# An antibody Fv against a bacterial RpiB/LacA/LacB sugar-phosphate isomerase

## The starting design

The starting design is an antibody Fv that sits across helices and loops of a bacterial sugar-phosphate isomerase of the RpiB/LacA/LacB family. All structures and binding outcomes here are computed predictions, not assay measurements.

Target: MKIAIGNDHAGVDLKEKVADFLKGKGYEVENVGTDTKESVDYPDIARKVAKLVNDKECEFGIVICGTGIGISIAANKVPGIRCALCHNSFTAKLSRLHNNSNVLSLGARVIGDELALDIVDAYLTTDFEGGRHARRVDKIEEC

Starting design: VH: QVQLQHSGGGLEQPGGSLRISCAASGFTAGYYWDSWVRQAPGKGLQWVSTIYDNGTSAHYADSVRGRFTVSRDTSKNMVYLQMNSLRVEDTALYYCVKTQYLKEFWGQGTLVTVSS VL: DIQMTQSPATLSVSPGETVTLSCRASQSIGDDVAWYRHKAGQAPMILVSGASTRHSGAPARFSGSGYGTEFTLTITSLQSEDFAVYYCLQYDGSPPTFGQGTKVEVK

Predicted starting complex, target first:
């Protein structure tokens, strides 16, 4: 399973820890974020992650900025992307289980490293339930 | 405009294997999912399996779990059902169903017969 | 699994009549019900989903209603193509499950 990861300058340290966690779990990681703390435009990063997910090169994406909010908004503007901003494992699980989310957003200034890893693990190990949720997700995708 | 064309199917012995497939044309790229639905002779419709958008999530009816595998080749617009350890009760007309943007598209079905 | 029970099993009627088919769920499923018409030799056709939302391509003579455990499909002014088997499907839970079918046949 290959995971796209992208971050702005606020997310460099958290991205590195998340990427290491993913590699330690046996995931392949495609890094399209910045590796320096010099300012970058998070919408450009969101679009790179979105493209990898939409093109089926990566099964899921993770995007990181200061609060996770701006980069999640940017990702959700790309058709086919269902980005969930999750700051706990409960919403991470439900975003997969009920909403078939394909991109996870994290706020590097909002959560600590251990919570972020717990969120990522819950997100990637939860399967989509289907049923009534599949038709509701279809309504989200119908534009 | 969306059209689903079946292939595969036929006669097999109990314990044997068979792969059936469904080719799609005329559909819009984006979010969709594929299901298999079957009808045994003289019986009603039964859901068999569903595979979702990214192919990482597949669900199965209890009667086929562990024996059947649904898969997808997105580059060829194909969905497959690999049927292993076939039983006489798997004899049915198998339909592929594609759901996209609140619309359902059904193929014509392919017959699978399992008998000695 | 959620069981769907259809009634009657068979309905004998004349063209032009109005009929109502019933479907009962073993537990509350909100409005997560679809109805299908299945003519011999053809693929099933979805008529209604969300208990009452008619699909494009389904004739206006089909209407659905219900919520919770009790659902109906009404066919006004039956046409020749309406003599078929009808199925309800719940998609509230996983796995989705069909009712056993109601056969509508000419009297």
């Amino acid at each position: 399973m290959k995971i796209a990861i992208g971050n702005d300058h606020a997310g460099v340290d958290l991205k590195e820890k998340v990427a290491d966690f993913l590699k330690g779990k046996g995931y392949e990681v495609e890094n399209v974020g910045t590796d320096t703390k010099e300012s970058v435009d998070y919408p450009d990063i969101a679009r790179k992650v979105a493209k990898l997910v939409n093109d089926k090169e990566c099964e899921f994406g993770i995007v990181i900025c200061g609060t996770g909010i701006g980069i999640s908004i940017a990702a959700n503007k790309v058709p086919g992307i269902r980005c969930a901003l999750c700051h706990n494992s409960f919403t991470a699980k439900l975003s997969r289980l009920h909403n078939n989310s394909n991109v996870l957003s994290l706020g590097a200034r909002v959560i600590g490293d251990e919570l972020a890893l717990d969120i990522v693990d819950a997100y990637l190990t939860t399967d989509f339930e289907g049923g009534r949720h599949a038709r509701r997700v279809d309504k989200i995708e119908e534009c | 405009q969306v059209q689903l064309q079946h292939s595969g199917g036929g006669l097999e012995q109990p314990g044997g294997s068979l792969r059936i497939s469904c080719a799609a044309s005329g559909f819009t790229a984006g979010y969709y999912w594929d299901s298999w639905v079957r009808q045994a002779p003289g019986k009603g419709l039964q859901w068999v399996s569903t595979i979702y958008d990214n192919g990482t999530s597949a669900h199965y009816a209890d009667s086929v779990r562990g024996r059947f595998t649904v898969s997808r080749d997105t580059s060829k617009n194909m969905v497959y059902l690999q049927m292993n350890s076939l039983r006489v009760e798997d004899t049915a007309l198998y339909y592929c169903v594609k759901t996209q943007y609140l619309k359902e598209f059904w193929g014509q079905g392919t017959l699978v017969t399992v008998s000695s | 699994d959620i069981q769907m029970t259809q009634s009657p099993a068979t309905l004998s009627v004349s063209p032009g009549e109005t009929v109502t088919l019933s479907c009962r769920a073993s537990q509350s499923i909100g409005d997560d019900v679809a109805w299908y018409r299945h003519k011999a030799g053809q693929a099933p056709m979805i008529l209604v989903s969300g208990a009452s939302t008619r699909h494009s391509g389904a004739p206006a003579r089909f209407s659905g209603s219900g919520y919770g455990t009790e659902f109906t499909l009404t066919i006004t002014s039956l046409q020749s193509e309406d003599f078929a088997v009808y199925y309800c499907l719940q998609y509230d839970g996983s796995p989705p499950t069909f009712g056993q079918g109601t056969k509508v046949e000419v009297k």

Numbering is sequential along each chain. Antibody residues are marked heavy or light, and all others belong to the target.

Heavy Y31, heavy W33, heavy Y101 and heavy L102 gather around the target helix bearing D138. Nearby, heavy E104 forms a salt bridge with R135, and light D92 forms one with R132. CDR-H2 covers the loop from D127 to G130 and reaches R82 through heavy D53.

## Round 1: heavy S57E and heavy E104Q

With heavy S57E in CDR-H2 and heavy E104Q in CDR-H3, the variant comes out far behind the starting design in the prediction. Beforehand, the serine hydrogen-bonds to D127 and the glutamate pairs with R135. Afterward, the antibody cannot be placed reliably. Putting an acid beside D127 and neutralizing the partner of R135 could both hurt, but their effects are not separated.

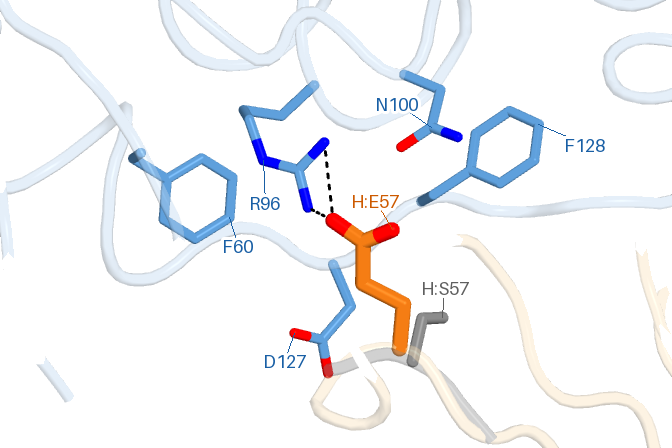
Heavy S57E near target D127 and F128, with the old side chain gray, the new one orange and target residues blue. The close-ups each come from a single predicted structure, whose polar contacts are dashed; a bond that most other predictions lack is treated as absent in the text.

## Round 2: light Y91S and light D92L

The CDR-L3 pair light Y91S and light D92L falls behind in the prediction. Serine keeps the backbone-to-backbone hydrogen bond with R132 but lacks the ring that lay against R132 and R135. Leucine touches R132 without the aspartate's salt bridge or backbone hydrogen bond. R135 also changes partners, leaving heavy W33 and heavy E104 for light D32, so the cost may extend beyond the mutated loop.

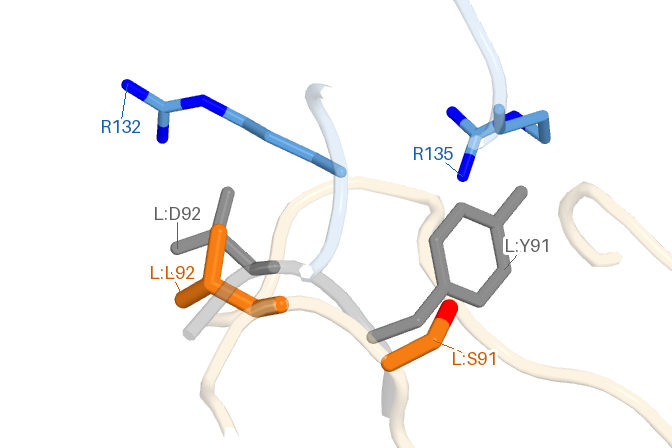
Light Y91S and light D92L with target R132 and R135.

## Round 3: heavy D53T and heavy L102I

Heavy D53T in CDR-H2, combined with heavy L102I in CDR-H3, comes out behind in the prediction. The uncharged threonine loses the salt bridge to R82 and only grazes R82 and N100. Isoleucine preserves the backbone hydrogen bond to D138, but its differently branched side chain meets E142 instead of D138 and K139. Either change could account for the result.

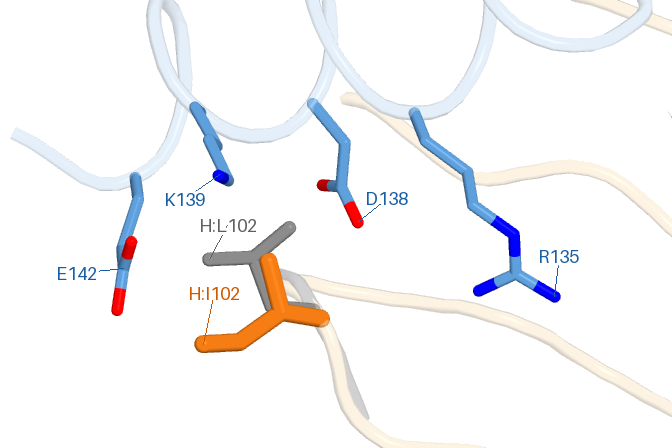
Heavy L102I among target D138, K139 and E142.

## Round 4: heavy H59M

Heavy H59M, alone in CDR-H2, puts the design behind in the prediction. Histidine hydrogen-bonds to the backbone of F128 and rests against E129, whereas methionine just brushes E129 and G130. Heavy Y52 gains a hydrogen bond to the G131 backbone, apparently too little to compensate. This loop backbone probably suits a polar partner better. The starting sequence is still the working design.

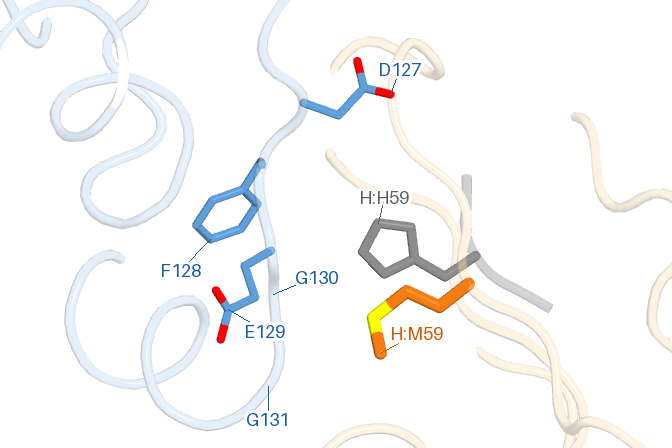
Heavy H59M beside target residues D127 through G131.

## Round 5: light D92Y

Light D92Y in CDR-L3 comes out ahead in the prediction and enters the working design. The salt bridge to R132 disappears, but tyrosine lies against the arginine, keeps the existing backbone hydrogen bond and adds a backbone-to-backbone one.

A broad ring with this backbone arrangement seems to serve R132 better than an opposite charge. The leucine of round 2 also touches R132, though without these hydrogen bonds and alongside another mutation.

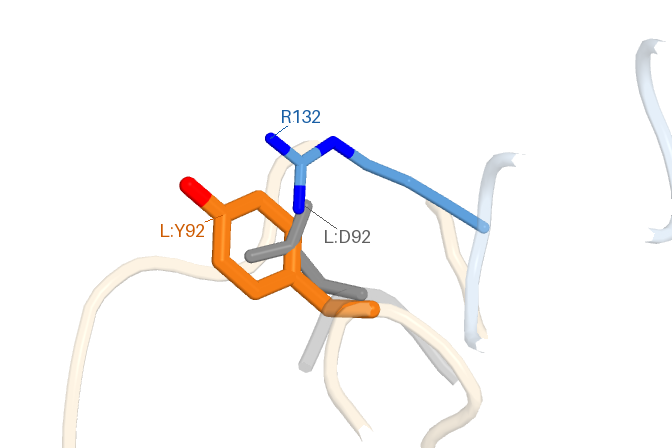
Light D92Y with target R132.

## Round 6: heavy D53Y

Heavy D53Y in CDR-H2 lands far behind in the prediction and is dropped. In the working design, the aspartate pairs with R82, hydrogen-bonds to N100 and reaches K56 through its backbone. The tyrosine variant has no dependable placement from which to read contacts. A bulky neutral ring plausibly fits poorly in this polar site.

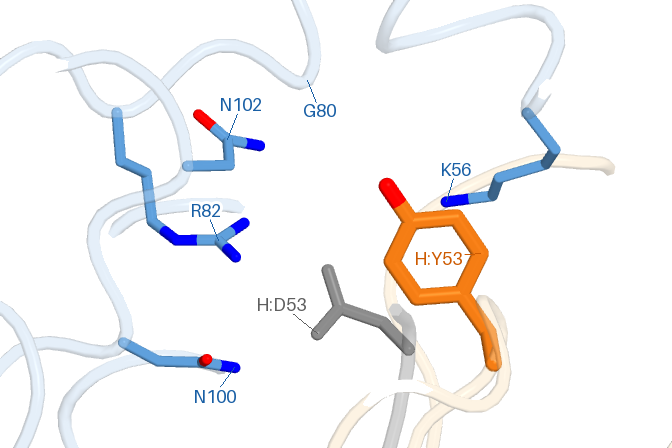
Heavy D53Y laid onto the earlier design's pose, with target K56, R82 and N100.

## Round 7: heavy T56S and light Y91D

Together, heavy T56S in CDR-H2 and light Y91D in CDR-L3 trail the working design in the prediction. Serine touches F60 where threonine touched E59. The aspartate keeps the backbone bond with R132 and replaces ring contact with a salt bridge to R135.

As in round 2, R135 pairs with light D32 and loses heavy W33 and heavy E104. Heavy S57 also lets go of D127. The new salt bridges may not repay the contacts they displace.

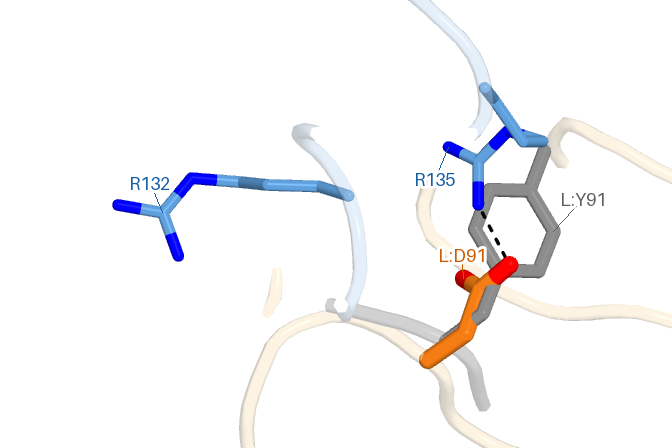
Light Y91D with target R132 and R135.

## Round 8: heavy W33V, heavy D53V and heavy L102N

Heavy W33V, heavy D53V and heavy L102N, one in each heavy CDR, leave the variant far behind in the prediction. Tryptophan spans A134, R135 and D138, while the smaller valine finds no lasting contact. Heavy V53 gives up the aspartate's polar network and only skims K56. Asparagine retains the backbone bond to D138 but loses leucine's packing against D138 and K139. With losses at every site, no single cause stands out.

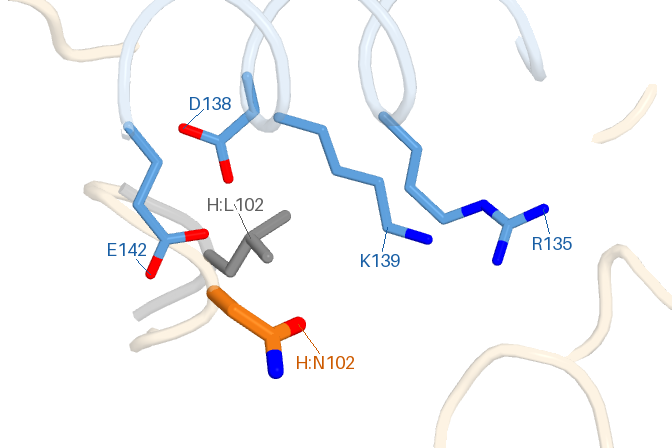
Heavy L102N near target D138 and K139.

## Round 9: heavy Y101I

The single mutation heavy Y101I in CDR-H3 comes out far behind in the prediction. The backbone bond to D138 and the contact with E142 survive, but contact with E141 is lost. Gains elsewhere, including a salt bridge from light D32 to R136, do not rescue it. Tyrosine's reach along the helix probably matters, although the contacts hardly explain so large a drop.

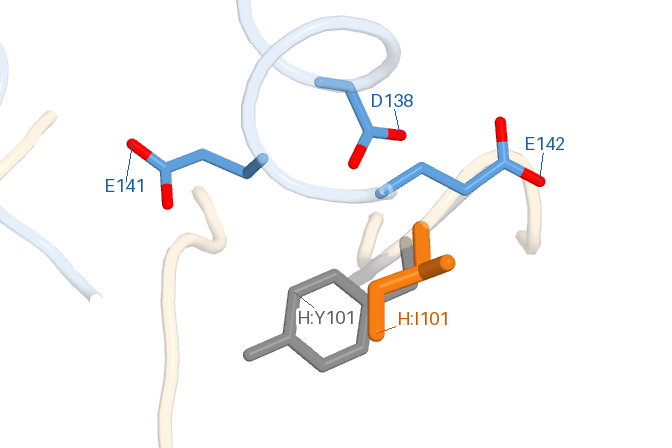
Heavy Y101I with target D138, E141 and E142.

## Round 10: heavy N54Q and heavy G55P

Heavy N54Q and heavy G55P, neighbors in CDR-H2, move the design ahead in the prediction, and both are carried forward. The original asparagine only grazes the target, and the glycine has no consistent contact. The longer glutamine touches target V53 and hydrogen-bonds to target N54 and the G80 backbone, while its own backbone bonds to R82 and N102. Proline nestles against E59, F60, R96 and N102.

Heavy D53 trades its earlier bonds, including the R82 salt bridge, for a salt bridge with K56. Heavy T56 gains a backbone bond to E59, and heavy L102 now meets R135. Longer reach and a stiffer loop may both help, but neither mutation is tested alone.

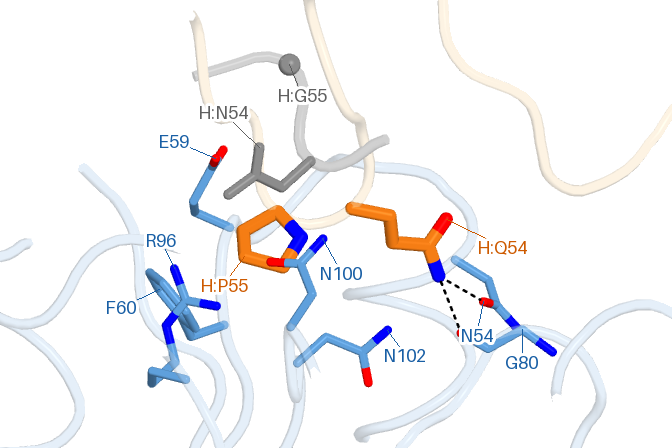
Heavy N54Q and heavy G55P among target N54, E59, F60, G80, R96 and N102.

## Round 11: heavy Y31D, heavy T99K and heavy Y101H

Heavy Y31D in CDR-H1, with heavy T99K and heavy Y101H in CDR-H3, falls behind the new working design in the prediction. Aspartate gains a salt bridge to R82, but gives up ring contact with V137, D138 and E141 and brings its negative charge close to E141. Lysine finds no stable partner where threonine brushed D138. Histidine keeps the backbone bond to D138 but no longer covers E141 and E142. Lost coverage of the helix is a likely cost.

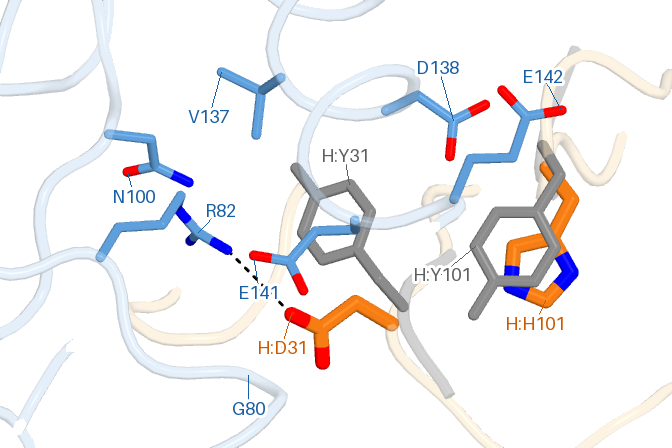
Heavy Y31D and heavy Y101H with target R82, V137, D138, E141 and E142.

## Round 12: heavy D53P, heavy S57D and light G93N

A variant carrying heavy D53P and heavy S57D in CDR-H2 and light G93N in CDR-L3 comes out behind in the prediction. Proline removes the salt bridge to K56. The new aspartate hydrogen-bonds to the F128 backbone instead of D127, whose charge it shares. Asparagine bonds to R132 where glycine only skirted G131, and light Y91 gains contact with R132. The CDR-H2 losses may outweigh these light-chain gains.

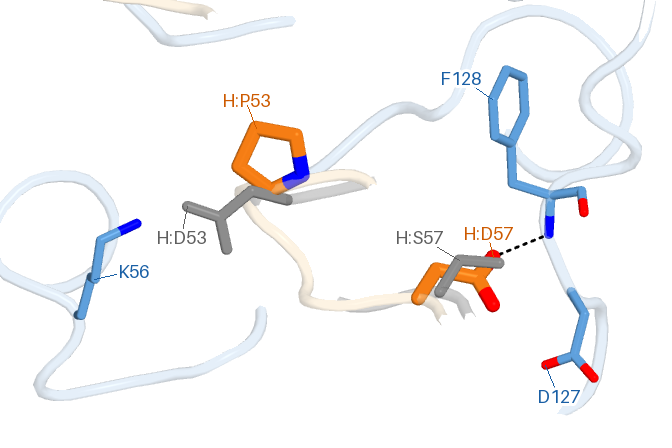
Heavy D53P and heavy S57D with target K56, D127 and F128.

## Round 13: heavy W33Y, heavy T56V and heavy A58T

With heavy W33Y in CDR-H1 and heavy T56V and heavy A58T in CDR-H2, the variant comes out ahead in the prediction and becomes the working design. Tyrosine keeps tryptophan's contact with A134 but not with R135 or D138. Valine preserves the backbone bond to E59, and heavy position 58 has no persistent target contact before or after. The contacts do not explain the gain.

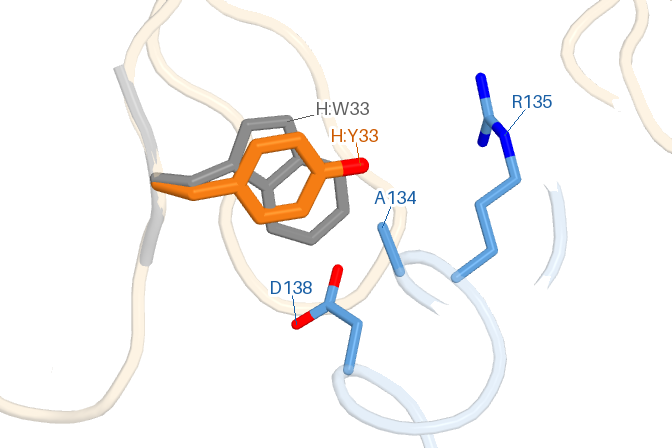
Heavy W33Y near target A134, R135 and D138.

## Round 14: light A34L

Light A34L in CDR-L1 comes out about level in the prediction and is not kept. Alanine and leucine both make only glancing contact with R135, so the extra bulk appears to add little.

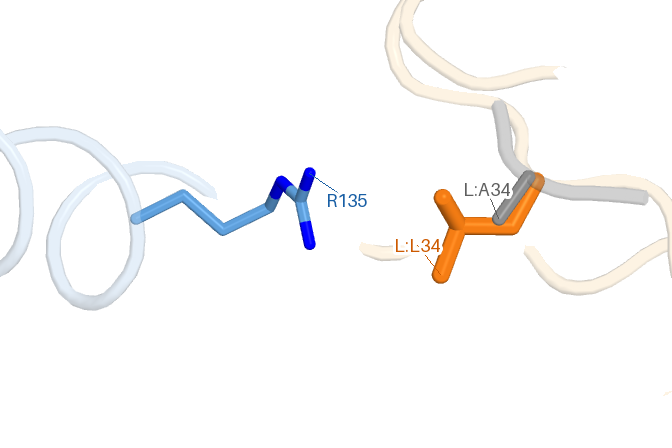
Light A34L beside target R135.

## The resulting design

The best design is that of round 13, far ahead of the start in the prediction and with a confidently modelled interface. It carries light D92Y and the heavy mutations W33Y, N54Q, G55P, T56V and A58T.

Final design: VH: QVQLQHSGGGLEQPGGSLRISCAASGFTAGYYYDSWVRQAPGKGLQWVSTIYDQPVSTHYADSVRGRFTVSRDTSKNMVYLQMNSLRVEDTALYYCVKTQYLKEFWGQGTLVTVSS VL: DIQMTQSPATLSVSPGETVTLSCRASQSIGDDVAWYRHKAGQAPMILVSGASTRHSGAPARFSGSGYGTEFTLTITSLQSEDFAVYYCLQYYGSPPTFGQGTKVEVK

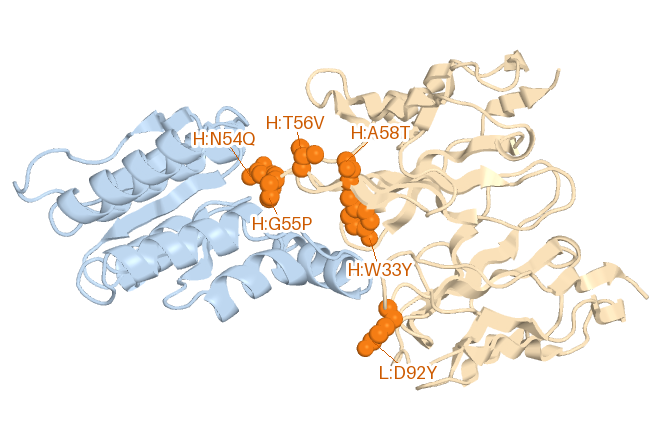
The whole final complex, with the target pale blue, the antibody pale orange and side chains that differ from the start as orange spheres.

## What this target wants from a binder

Along the D138 helix, the predictions favor broad side chains: tyrosine at heavy 101 most clearly and, on evidence from combined mutations, aromatics at heavy 31 and 33 and leucine at heavy 102. Around R132 and R135, they favor tyrosines at light 91 and 92, with heavy E104 as the charged partner of R135.

In CDR-H2, they favor aspartate at heavy 53 near a basic target residue, followed by a hydrogen-bonding glutamine and a closely fitted proline. Heavy S57 and heavy H59 supply polar partners for D127 and the F128 backbone.

The predictions disfavor variants that replace heavy D53, remove rings from the helix, put acids beside D127 or E141, or draw R135 away from heavy E104, though many of these changes appear only in combination. An added salt bridge is not enough to put a design ahead when packing and hydrogen bonds are lost around it.